# A nanobody against a bacterial glutaredoxin domain protein

The target is a bacterial protein containing a glutaredoxin domain. The site spans one face of a helix, the neighboring strands and an acidic loop that follows the helix.

Target sequence: MAEKKARTLELFYKPTCPYCHKVLAWMSDHDVENVTLYDISTDSEAADRLVKVGGKRQVPCLFIDSDPLYESDDIIAFLAELIDHPENDLAR

Starting nanobody: EVQLVESGGGLVQTGDSLRLSCAASGSISNAQYMAWFRQAPGKQRELVARVNVLGIIKYADFAKVRFTISRDTAKQTVYLQMSSLRPEDTAVYYCAVLLKGVKYWGQGTQVTVSS

Computed backbone of the complex, before any changes:
Amino acid sequence: MAEKKARTLELFYKPTCPYCHKVLAWMSDHDVENVTLYDISTDSEAADRLVKVGGKRQVPCLFIDSDPLYESDDIIAFLAELIDHPENDLAR
Amino acid sequence: EVQLVESGGGLVQTGDSLRLSCAASGSISNAQYMAWFRQAPGKQRELVARVNVLGIIKYADFAKVRFTISRDTAKQTVYLQMSSLRPEDTAVYYCAVLLKGVKYWGQGTQVTVSS
């Protein structure tokens, strides 16, 4: 067990969003399991937090230790980098 | 707290079909996936199949042809339809839910396939 704590990853999504589907399909294909999911269509507290912290009601959005990352292709690129370099998941 | 209850295991013969069910208690609305794993004596537990919140499915290679995973979201239940069963499918089958980075396990249900 590493002494450094892994980053907290939270993905905000909606079931009806095609770009959210793209991210979740990619995560399934690459066995990404360290991401907590929030469905903003059914979870109003998550939707409020997305706006307050992220700055806009837009999905998909990945919070990386509560820092927002929008755009499905950027989210996928970040997750792909973690798969290739798992040492980068550890917060300092 | 999430609890998982599997059912549907038993003793069957080669070539038979069997349907496993797993019902979750507690909220799993934020779960990344529900899944089936199996563990044969002396072997490591291995993925059989999983289905995520959007219905995206992954099968282990051995399961792609003969097994079908499905989900009833309203009942928080996942199923595994197993067809053309073989003695090498003999194992304890475990239901799993991945929720907030934690994998929750059921107690397992025994499937035994005789020749």

Residues are numbered sequentially along each chain, not by an antibody scheme. All structures and effects described here come from computation, and none has been measured. Every replacement is in the nanobody, and each mutant is built on the best design so far and compared with it.

## The hydrophobic patch and the adjoining backbone

The first replacement is V53I, in CDR2, where valine rests against the target's Y13 and L37. Predicted binding is much weaker. Isoleucine makes only glancing contact with target Y13, L24 and L37, which suggests that its extra carbon keeps it from settling into a space that fits valine.

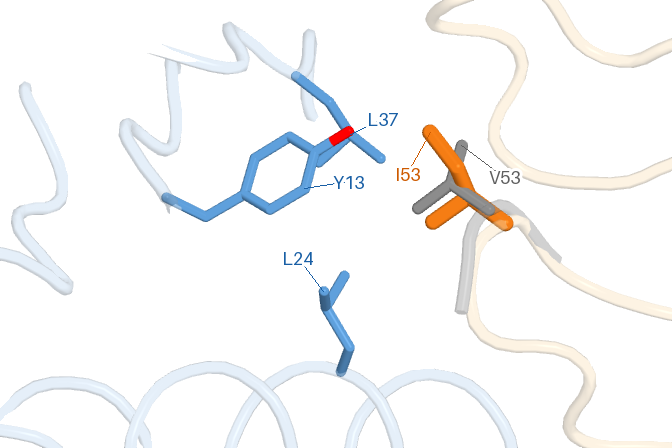
V53I near target Y13, L24 and L37, with the old side chain gray, the new one orange and target residues blue. Here and below, any dashes link polar atoms that lie close in one sampled model; some don't hold up in repeat predictions, and the text doesn't count them.

Q32I replaces a CDR1 glutamine that hydrogen-bonds to the backbone of target V32 and lies against L37. The mutant comes out far behind in the prediction, with no reliable binding pose. Isoleucine could supply nonpolar contact, but it has no amide to bond with the target backbone, and that is probably the important loss.

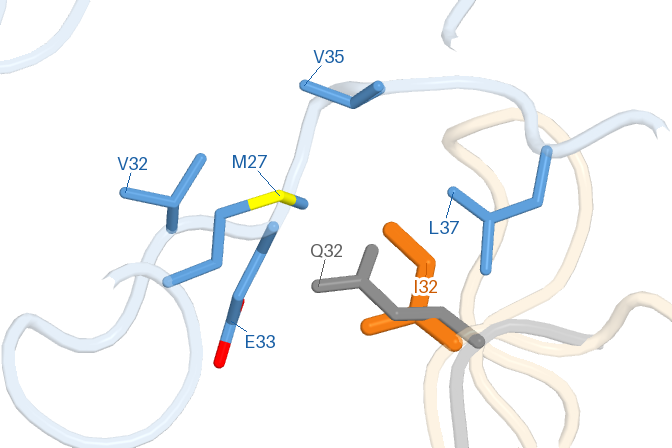
Q32I with target M27, V32, E33, V35 and L37.

In CDR2, L54 covers the target's P15, H21 and L24. With L54N, predicted affinity decreases sharply and the model finds no dependable placement. Asparagine is close to leucine in size, but its polar amide is likely a poor match for this largely nonpolar surface.

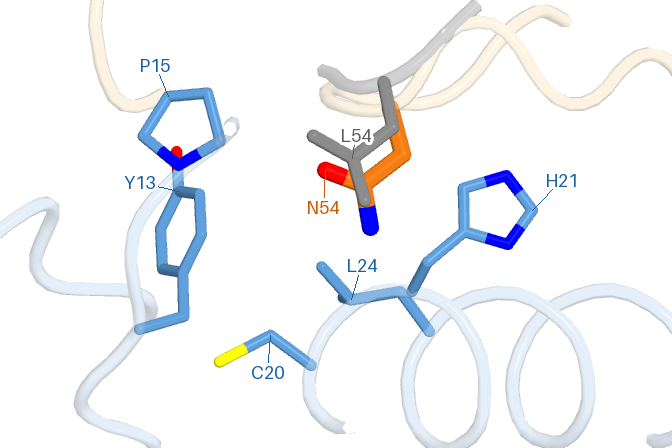
L54N laid onto the earlier design's pose, with target Y13, P15, C20, H21 and L24.

Q32R/L98P changes the backbone-binding glutamine together with a CDR3 leucine that leans on target E33. This mutant is a far poorer predicted binder, and its position on the target is uncertain. Arginine may be too long for the glutamine's place, and proline may distort the base of CDR3. Either could be responsible.

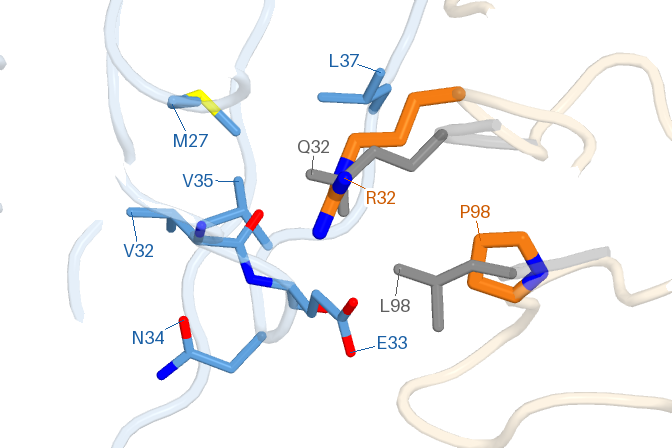
Q32R/L98P laid onto the earlier design's pose, with target M27, V32, E33, N34, V35 and L37.

## Around the acidic loop

Y33D/K100R replaces a CDR1 tyrosine that both lies against and hydrogen-bonds to target E33, and a CDR3 lysine that touches target T36. The pair is predicted to bind worse. D33 has no lasting contact, while R100 still meets T36. The binder's R50 gains packing against target D31 but loses a hydrogen bond to S28. Exchanging a ring for a negative charge beside an acidic loop is the likelier cause, although neither replacement is tested alone.

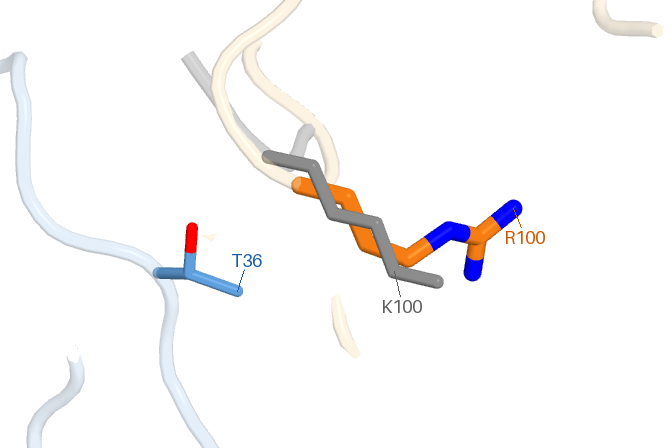
The K100R replacement with target T36.

S29T alters a CDR1 serine that has no consistent contact with the target. Predicted binding is essentially unchanged, and serine is kept. Threonine does not engage the target either, so its added methyl group seems to have nothing to act on.

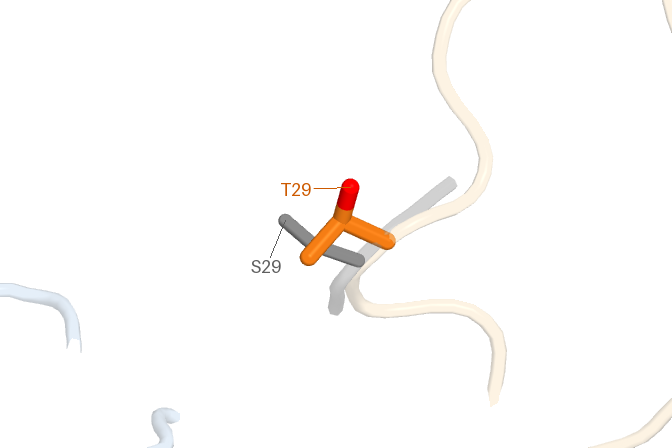
S29T, with no target residue close enough to be drawn.

L98Y puts an aromatic ring where leucine meets target E33. Predicted affinity decreases greatly, and no convincing complex emerges. The ring may be too bulky for the space between the base of CDR3 and the target loop.

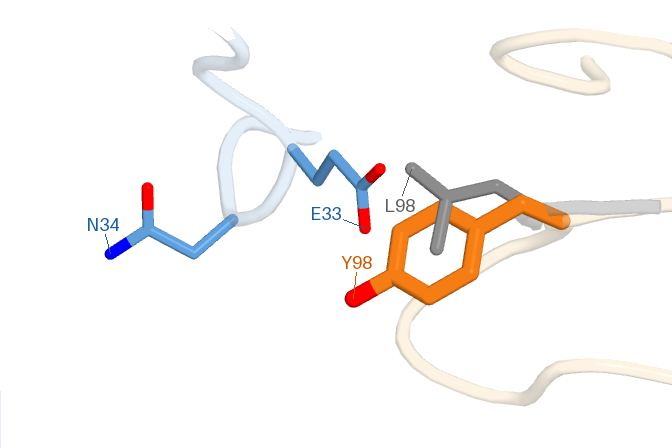
L98Y with target E33 and N34.

Q32D/Y33L replaces two CDR1 neighbors, the glutamine bonded to the backbone of target V32 and the tyrosine bonded to target E33. The prediction puts this mutant far behind and cannot place it reliably. Both new side chains lack a hydrogen-bond donor, and aspartate brings negative charge toward an acidic loop. Their separate costs are unknown.

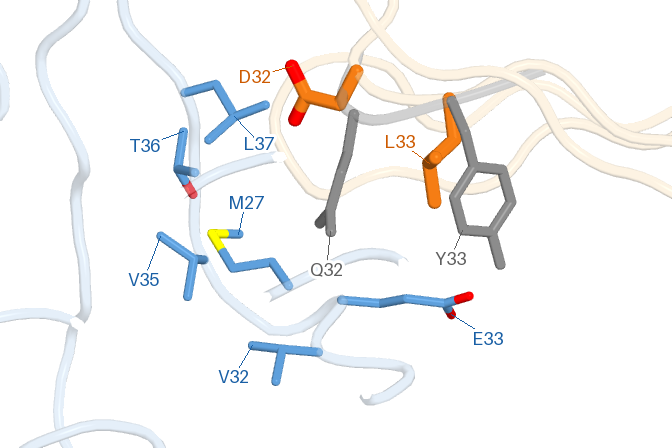
Q32D/Y33L with target M27, V32, E33, V35, T36 and L37.

R50, in CDR2, forms a salt bridge with target D31, lies against S28 and hydrogen-bonds to that serine's side chain and backbone. R50L is predicted to bind much worse, with no well-defined pose. Leucine can provide neither the charge nor the hydrogen bonds, so the arginine appears to be an anchor at the end of the helix.

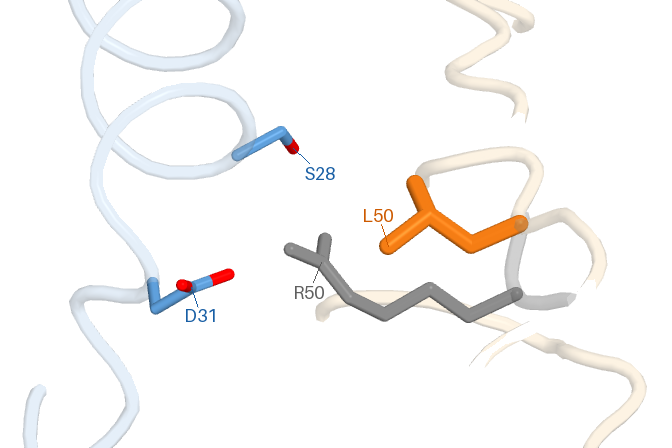
R50L with target S28 and D31.

## The helix face and the base of CDR3

L54T/L98I replaces the leucine covering target P15, H21 and L24, and the leucine beside target E33. Predicted affinity increases, and this mutant becomes the best design so far. T54 retains only the contact with L24, while I98 still rests on E33. Elsewhere, the binder's Y33 loses its hydrogen bond to E33, but its N30 now meets target T36 and bonds to the backbone of L37 through both its own backbone and its side chain. A small shift that seats CDR1 along the strand edge could explain the gain, though this mutant alone cannot show which replacement produces it.

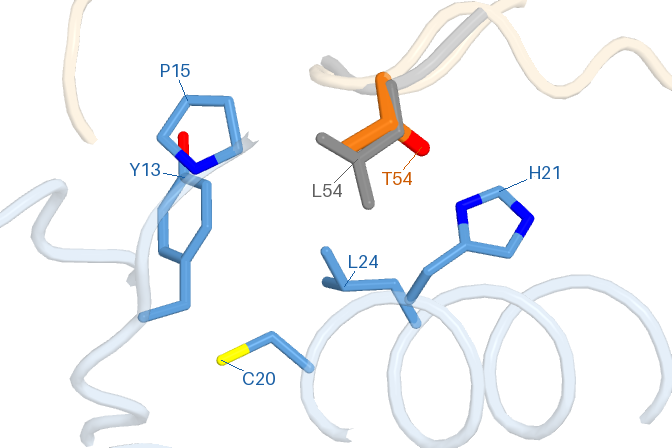
The L54T replacement with target Y13, P15, C20, H21 and L24.

T54L restores leucine where threonine touches only target L24, leaving I98 in place. The mutant comes out ahead in the prediction and is carried forward. Leucine recovers P15 and H21 and also reaches Y13, so its larger nonpolar surface seems to suit this patch better than threonine or asparagine. The design now differs from the start only by L98I. That isolates isoleucine as a benefit and suggests that the previous pair gained despite its threonine.

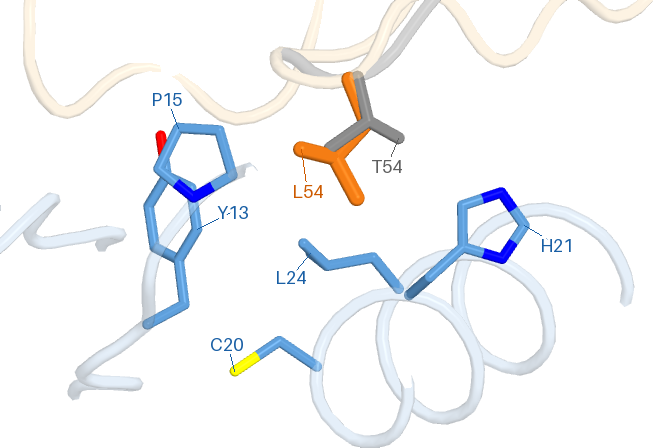
T54L with target Y13, P15, C20, H21 and L24.

N52S shortens a CDR2 residue that only grazes target L24. The result is a better predicted binder, so S52 joins I98 in the best design so far. Serine itself just brushes L24 and L37, and the larger changes are in its neighbors. The binder's V53 now packs against L24, and its R50 gives up a hydrogen bond to target S28 while adding a salt bridge to E33. The smaller side chain probably lets CDR2 settle more closely.

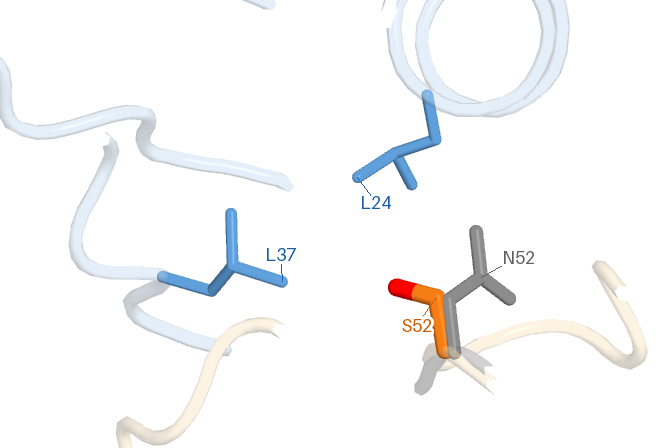
N52S with target L24 and L37.

## The strand edge and the rim of the site

N30E replaces the CDR1 asparagine that lies against target T36 and Y38 and hydrogen-bonds to the backbone of L37. Predicted binding is far weaker. Glutamate keeps the packing and the bond between backbones, but loses the side-chain bond and places a negative charge near target D43. The binder's Q32 picks up target M27, while the R50 bridge to E33 and the V53 contact with L24 disappear. Charge repulsion and the missing amide donor are the likely causes.

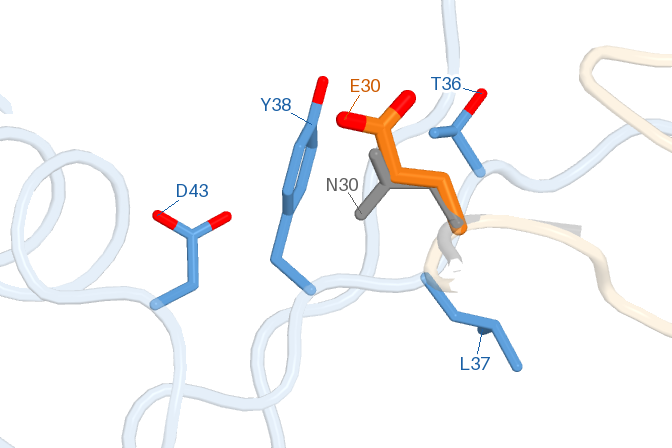
N30E with target T36, L37, Y38 and D43.

I98R offers a positive charge where isoleucine rests on target E33. The mutant falls far behind in the prediction and has no trustworthy pose. Together with the tyrosine result, this suggests that position 98 needs a compact nonpolar side chain, even with an acid next to it.

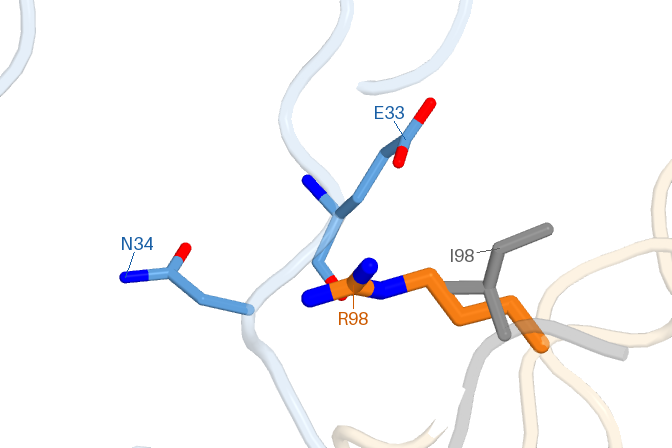
I98R with target E33 and N34.

G101N adds a side chain to a CDR3 glycine that skims target E33 and N34. Predicted affinity decreases steeply. N101 does pack against N34 and forms a backbone hydrogen bond with E33, and the binder's R50 regains its bond to target S28. However, Y33 loses its packing on target E33 and R50 loses its salt bridge there. Glycine may allow a loop shape that preserves those more valuable interactions.

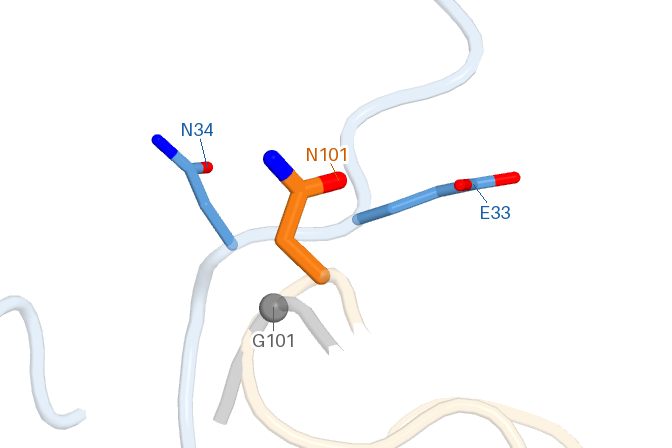
G101N with target E33 and N34.

I56L/I98L replaces two isoleucines, one in CDR2 lying across target H21, L24 and A25, the other beside target E33. This pair is a much poorer predicted binder. L56 retains only A25, while L98 still touches E33. The binder's Y33 recovers its hydrogen bond to E33, but Q32 loses contact with that residue, and N30 loses both T36 and its backbone pairing with L37. The changes at Y33 and N30 largely reverse those that arrived with I98. Both replacements may contribute, and the cost of I56L alone is not established.

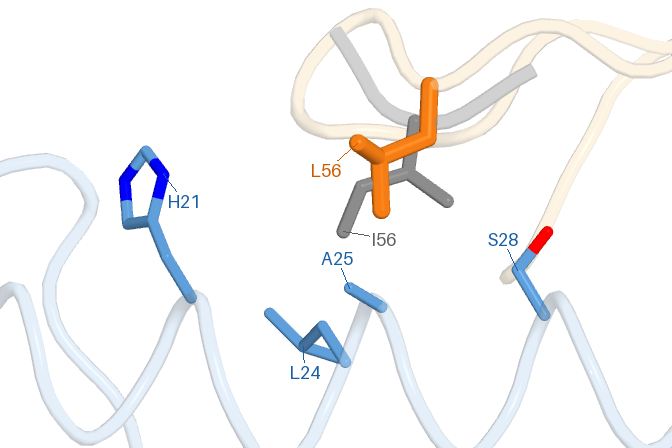
The I56L replacement with target H21, L24, A25 and S28.

K58H replaces the CDR2 lysine that forms a salt bridge with target D31. It is predicted to bind far worse. Histidine only skims S28, and the binder's R50 also loses its bridge to target E33. Being shorter and mostly uncharged, histidine probably cannot stand in for lysine at this acidic edge.

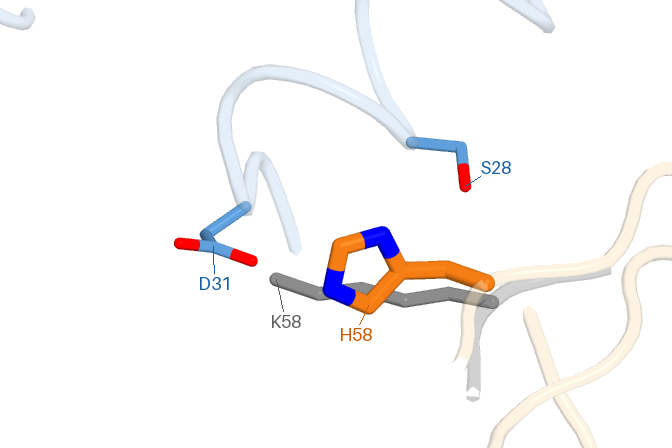
K58H with target S28 and D31.

## What the target favors

The best design overall carries N52S/L98I. It is a far better predicted binder than the starting nanobody, and its interface is modelled with confidence.

Final nanobody: EVQLVESGGGLVQTGDSLRLSCAASGSISNAQYMAWFRQAPGKQRELVARVSVLGIIKYADFAKVRFTISRDTAKQTVYLQMSSLRPEDTAVYYCAVILKGVKYWGQGTQVTVSS

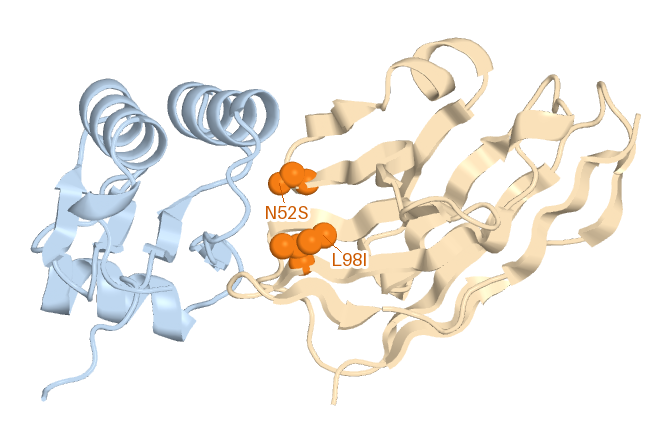
The whole final complex, with the target pale blue, the binder pale orange and the side chains that differ from the start as orange spheres.

On the target's helix and adjoining patch, the predictions favor closely fitted aliphatic side chains. The binder's V53 meets Y13, L24 and L37, its L54 covers Y13, P15, H21 and L24, and its I56 lies across H21, L24 and A25. A small serine at binder position 52 appears to help this region seat.

At the acidic loop, they favor long, positively charged side chains. The binder's R50 bridges to target D31 and E33, K58 to D31, and K103 to E33, although K103 is never varied. Target E33 also takes packing from the binder's Y33 and I98, with isoleucine preferred to leucine and a glycine kept nearby at 101.

Along the exposed backbone, they favor neutral amides. The binder's Q32 bonds to target V32, N34 and V35, and its N30 pairs with L37.

The predictions argue against acidic residues in this part of CDR1, polar residues at binder position 54, extra bulk at 53, 98 or 101, and loss of the charge at 50 or 58. Even exchanges among valine, leucine and isoleucine need checking, because this site appears to distinguish their shapes.